Scientist: The binder covers an exposed strand of the DUF2584 domain-containing protein and the largely hydrophobic patch beside it.

The target's sequence is: MGMPCEVNSILKLKPTQGYPTALKPEHSYIGQKEGYRLFPIDVPIPLVDQAWMAHADVIITKLTWAEGVTHLEFKLARLYPSPFSVKG

The starting minibinder, of 86 residues, is: SNDSDAFYQVYIIPLKPGVDIEELLKDFQELLRIKMKKARADARAKGEPFSFAAKEKVVRNIAEEISKKFGVIITIIPNPRINVPQ

Structure prediction before any mutation:
């Protein structure tokens, strides 16, 4: 058995993990996810809420790993005209 | 179920002691940055969408490169339940 790690292609956050209450241009947001994870950075990826709804493209600008947690900073790239479900 | 938002579950199996996991993660992440940007630009130059399959190819290519550099085996288990838009 090896060390688990994840490669994520979306940024899914619960409110307790840093899902923003409002998405504004020129604002940076912070988030965290349990476990060590890798994400595409400096390119747009979907921001997904707890209900699996994608609302926006965001760009992750920084990732750090400490104490079994992935810490990330991200900014709004583009709001979607209509949110959509990642699961259907 | 409780964190099924991963594109891939990745297991890193060192072949010898002393592999610096933090350095491995930093290198993997830097390759993601570089190669994703290039793959996106290449698709655009060809007039093609930057597809889900193209992103997957990048991740697998990086895993091969990291495996060689650090002397590890990287096992990748896809998560087909995640439907990421193009």
């Amino acid at each position: 058995m090896g060390m688990p790690c994840e490669v994520n292609s979306i940024l899914k956050l619960k409110p307790t993990q840093g899902y923003p209450t409002a998405l504004k241009p020129e604002h940076s947001y912070i988030g965290q996810k349990e476990g060590y994870r890798l994400f595409p950075i400096d390119v747009p990826i979907p921001l997904v809420d707890q209900a699996w709804m994608a609302h926006a493209d965001v760009i992750i600008t920084k990732l750090t790993w400490a104490e079994g947690v992935t810490h990330l900073e991200f900014k709004l790239a583009r709001l979607y005209p209509s949110p959509f479900s990642v699961k259907g | 179920s409780n964190d099924s938002d991963a594109f891939y579950q990745v297991y890193i199996i060192p072949l010898k002691p002393g592999v610096d996991i933090e350095e491995l993660l930093k290198d993997f992440q830097e390759l993601l940055r570089i190669k994703m940007k290039k793959a996106r630009a290449d698709a655009r130059a060809k007039g093609e969408p930057f597809s889900f399959a193209a992103k997957e190819k990048v991740v697998r290519n990086i895993a091969e490169e990291i495996s060689k550099k650090f002397g590890v085996i990287i096992t990748i288990i896809p998560n087909p339940r995640i439907n990421v838009p193009q």

How do they fit together?

Colleague: The binder's first strand pairs with target M3, C5 and V7, while its first helix lies across target Y36, L38, I41 and W65. These complexes are models, and every binding outcome is predicted from them rather than measured.

Scientist: Call the best design so far the template. Does the binder swap Q29E give better affinity than the template has?

Colleague: No, predicted affinity is about equal. In the first helix, Q29 hydrogen-bonds to the backbone of target F39. Glutamate bonds to the backbone of target L63 instead and stays against W65, so one polar anchor may replace another.

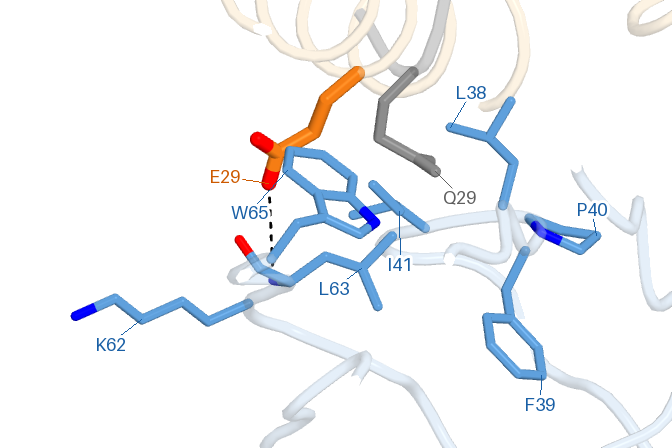
Q29E near target L38, F39, I41, L63 and W65, with the old side chain gray, the new one orange and target residues blue. Here and below, any dashes link polar atoms that lie close in one sampled model; the text follows the consensus of the predictions, so the two can differ.

Scientist: What happens to binding with I82F?

Colleague: It is predicted to stay put. This loop residue trades target W52 for I10, while binder R81 takes up contact with W52, which may compensate.

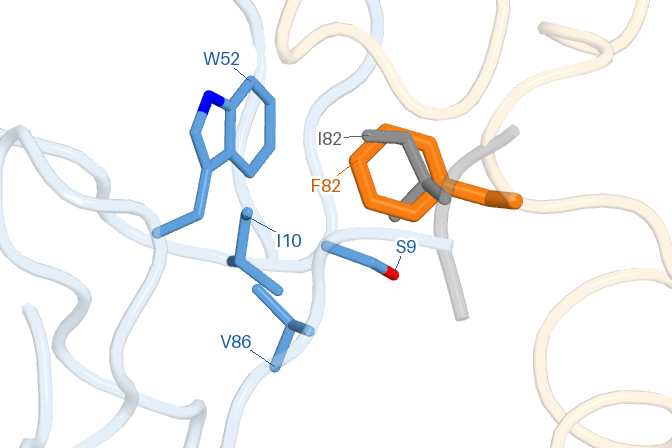
I82F with target S9, I10, W52 and V86.

Scientist: Does the F7Y variant bind more tightly than the template?

Colleague: No, just as tightly in the model. Either ring rests against target N8 and S9, and the strand's backbone bond to target V7 persists. The added hydroxyl finds no partner on the target.

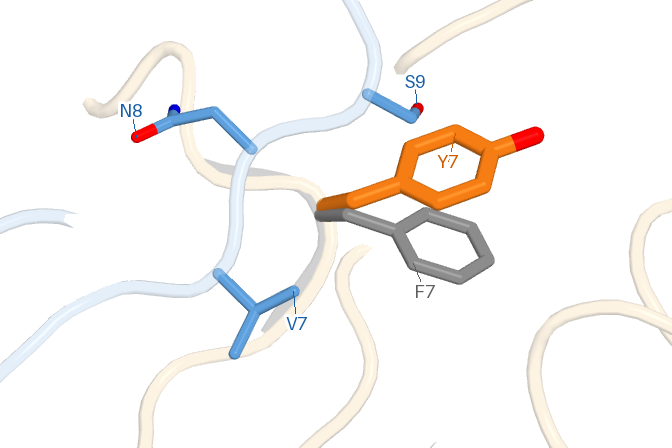
F7Y beside target V7, N8 and S9.

Scientist: Does Q29F improve affinity?

Colleague: No, predicted affinity is poorer. Phenylalanine cannot make glutamine's side-chain hydrogen bond to target F39, and it may crowd the site. The variant cannot be placed reliably, though, so that explanation is tentative.

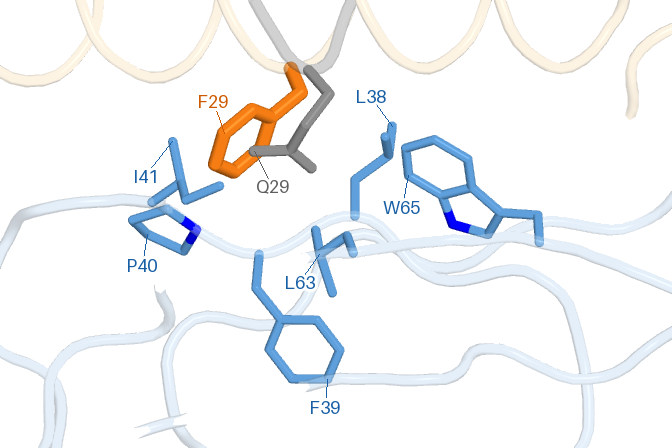
Q29F with target L38, F39, L63 and W65.

Scientist: Suppose I82D goes in. How does binding respond?

Colleague: Computed binding holds steady. Aspartate gives up isoleucine's contact with target W52 and finds no lasting replacement. Binder R81 again meets W52, so a hydrophobic residue at 82 seems dispensable.

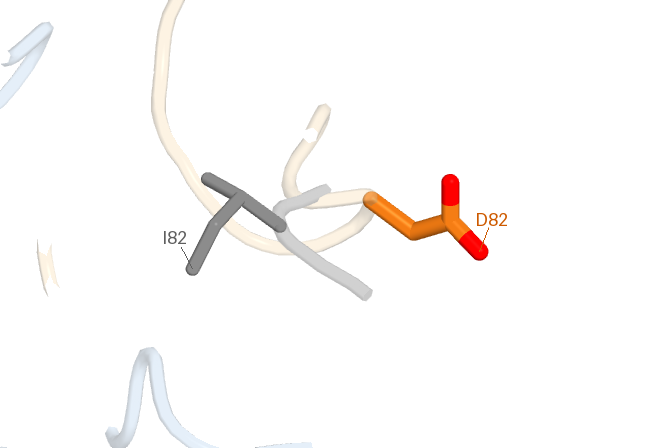
I82D, with the old binder superimposed on the new pose.

Scientist: Is the I12V variant a tighter binder?

Colleague: No, it is expected to be just as tight. This strand position holds target M3 through a backbone hydrogen bond, which the shorter valine also makes.

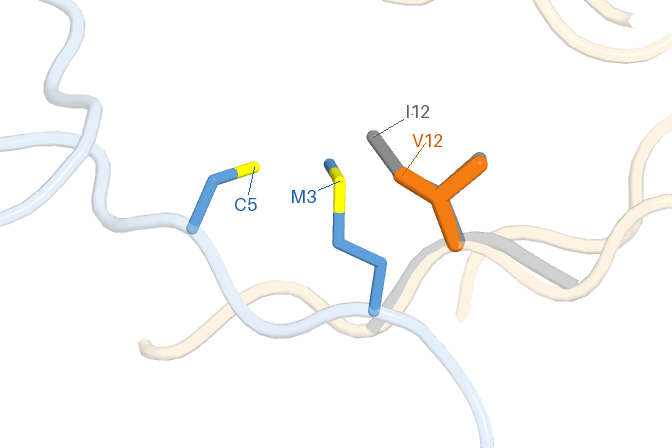
I12V beside target M3 and C5.

Scientist: Does R40E give better affinity?

Colleague: No, about equal, by prediction. Arginine in the first helix lies against target P44, whereas glutamate only grazes target V43, which binder K37 now contacts. Neither forms a salt bridge with the target, perhaps explaining why reversing the charge is tolerated.

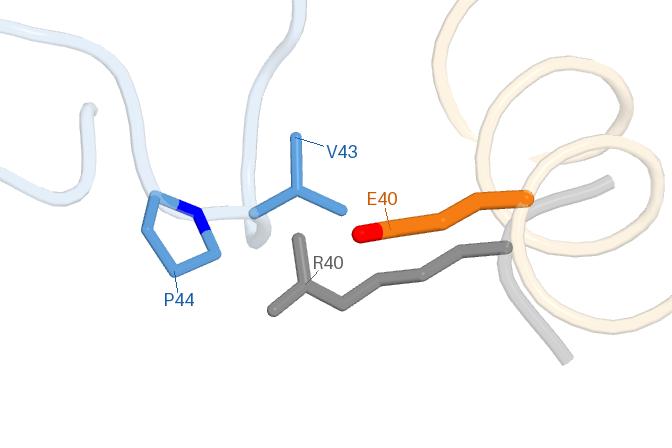
R40E near target V43 and P44.

Scientist: What does E22L do to binding?

Colleague: Predicted binding increases, and this variant becomes the template. Glutamate at this first-helix position has no lasting target contact, but leucine settles against target Y36. A nonpolar side chain probably suits that aromatic ring better than a charge that prefers water.

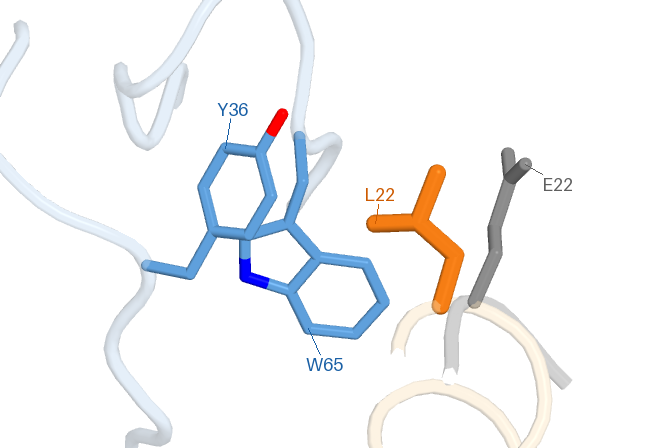
E22L with target Y36 and W65.

Scientist: Does F28V+Q29I bind more tightly than that template?

Colleague: No, less tightly in the model. Both helix positions still touch target L38, but isoleucine lacks the hydrogen bond to target F39. Binder L22 also loses target Y36, and binder L25 loses target L38. Those losses may explain the drop, though neither swap can be blamed alone.

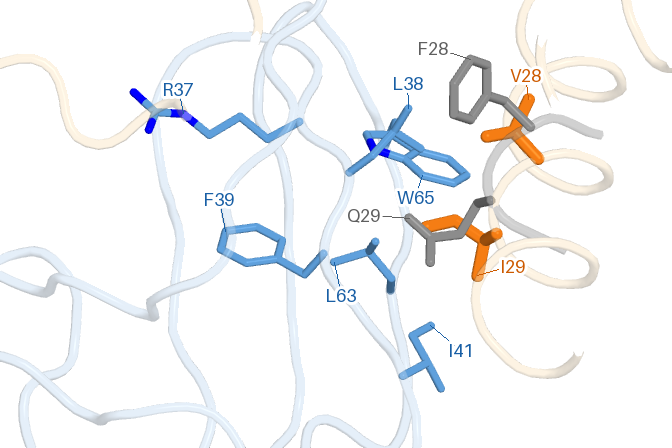
F28V+Q29I with target L38, F39, I41, L63 and W65.

Scientist: Is affinity better with M36W?

Colleague: Yes, predicted affinity is far better, so M36W joins E22L in the template. Methionine makes no consistent target contact, while tryptophan reaches from the first helix to target S9 and P40. Binder L32 also meets P40. Broad aromatic rings stack well on proline, which plausibly outweighs the contacts lost at target L63, F84 and V86.

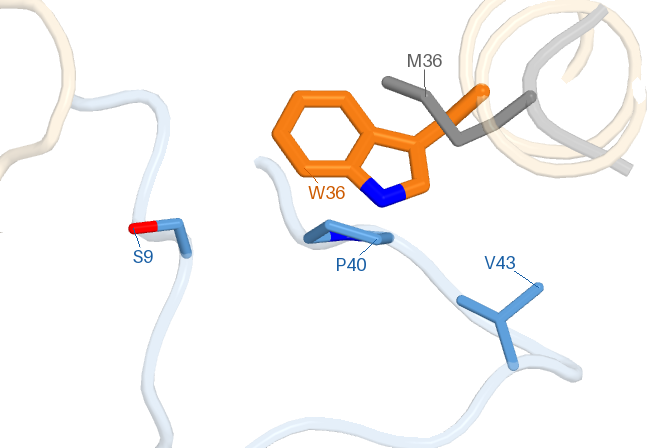
M36W with target S9, P40 and V43.

Scientist: And if L25I is introduced?

Colleague: Modelled binding stays put. The branched isoleucine keeps this helix position against target Y36 and W65 but lets go of L38. Binder K26 gains contact with target W65, possibly offsetting that.

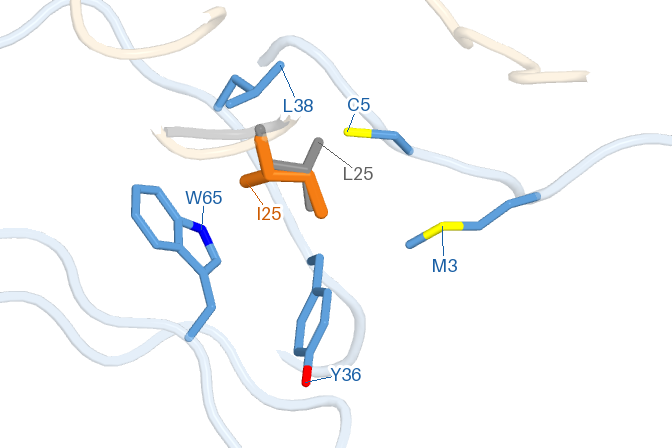
L25I with target Y36, L38 and W65.

Scientist: Does K26R+V59I bind more tightly?

Colleague: No, it is predicted to bind about as tightly. Arginine leans on target W65, which lysine only brushes, while position 59 in the second helix loosens against target V7. The effects might cancel, or both be negligible.

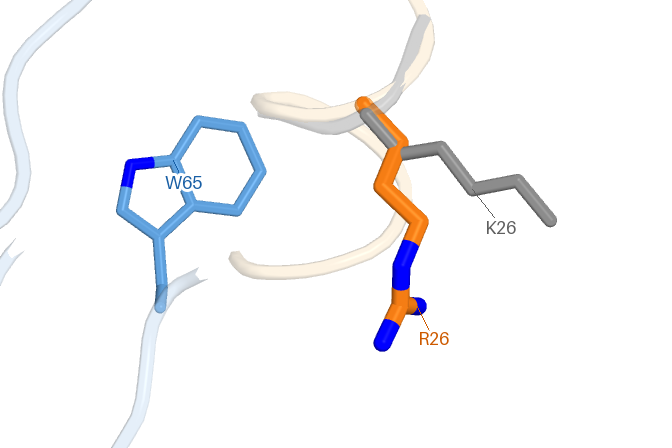
K26R beside target W65.

Scientist: Does F7D+K57S have better affinity than the template?

Colleague: No, computed affinity is about equal. Aspartate keeps the backbone pairing with target V7 and exchanges the ring's contact with target N8 for hydrogen bonds to S9. Those may merely replace bonds to water. Position 57, in the second helix, has no stable target contact either way.

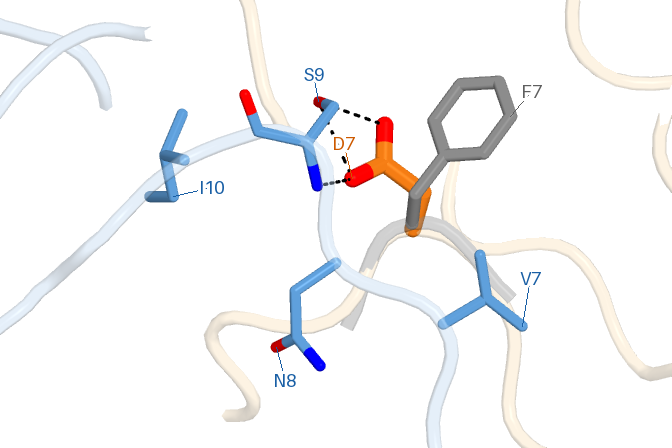
F7D with target V7, N8, S9 and I10.

Scientist: What happens with R33F?

Colleague: Predicted binding decreases. Phenylalanine still sits against target I41 and D42, but arginine's salt bridge to D42 disappears. Binder K37 forms one instead, apparently without making up the loss, so this helix position seems to prefer a positive charge to a ring.

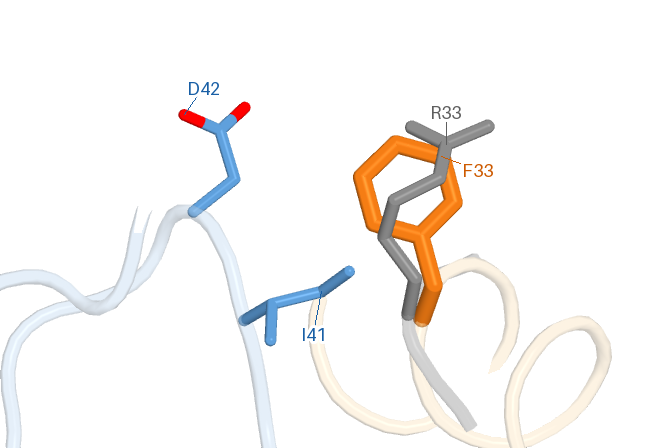
R33F beside target I41 and D42.

Scientist: Does F7A+Y8F bind more tightly than the template?

Colleague: Yes, more tightly by prediction, and both swaps carry forward. Both strand positions keep their backbone bonds to target V7. Alanine sheds the contacts with target N8 and S9, while F8 adds packing against V7, and binder L25 gains target M3 and C5. Removing tyrosine's hydroxyl may let the ring fit a nonpolar spot better, but no variant separates the two swaps.

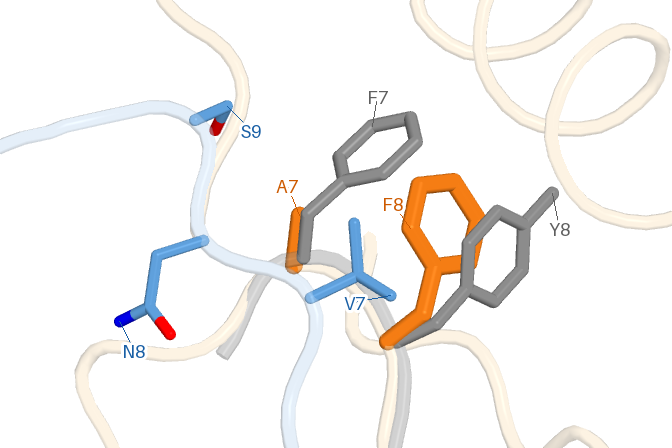
F7A+Y8F with target V7, N8 and S9.

Scientist: Does F28Y+R81Q give better affinity?

Colleague: No, expected affinity is about equal, so the template stands. Tyrosine preserves the helix's aromatic contact with target L38, and loop position 81 only skims target V86 and K87 with either side chain.

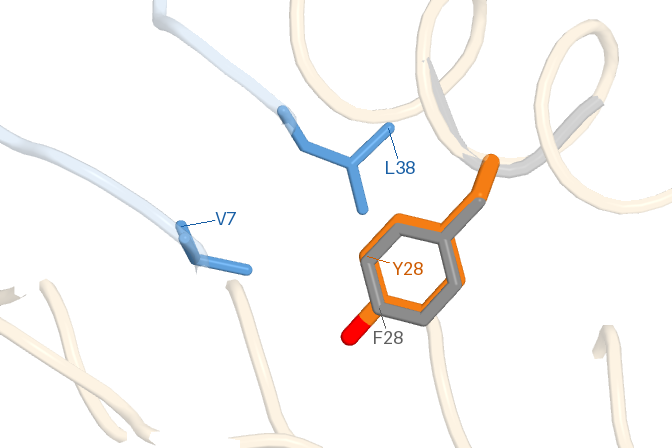
F28Y with target V7 and L38.

Scientist: Which variant ranks highest overall?

Colleague: F7A+Y8F+E22L+M36W, which has a confidently modelled interface and is predicted to bind far better than the start. Its sequence is: SNDSDAAFQVYIIPLKPGVDILELLKDFQELLRIKWKKARADARAKGEPFSFAAKEKVVRNIAEEISKKFGVIITIIPNPRINVPQ

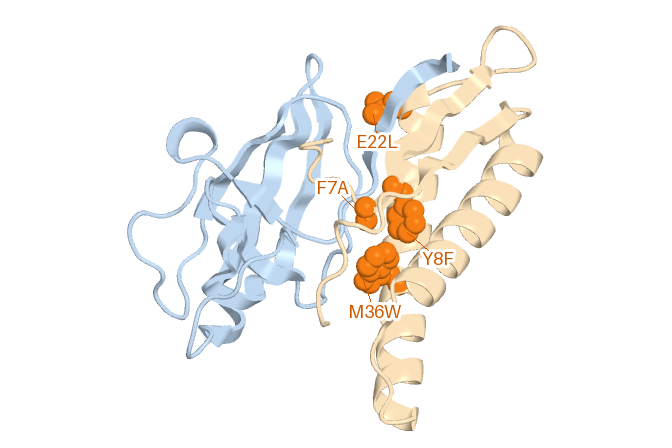
The whole final complex, with the target pale blue, the binder pale orange and side chains that differ from the start as orange spheres.

Scientist: So what does this target want from a binder?

Colleague: The predictions favor a strand paired with target M3, C5 and V7 through binder positions 7, 8, 10 and 12. Position 7 accepts varied side chains, and alanine there does well together with phenylalanine at 8.

On the helix, they favor nonpolar packing at 25, 28 and 32 and, above all, tryptophan at 36 against target S9 and P40. Leucine is preferred to glutamate at 22, although its contact with target Y36 is not evident in the final model.

They also favor a hydrogen-bonding side chain at 29 and arginine at 33, while positions 40 and 82 tolerate the changes tried. The swaps to avoid are Q29F, R33F and the pair F28V+Q29I, each of which sacrifices a polar contact for more hydrophobic surface.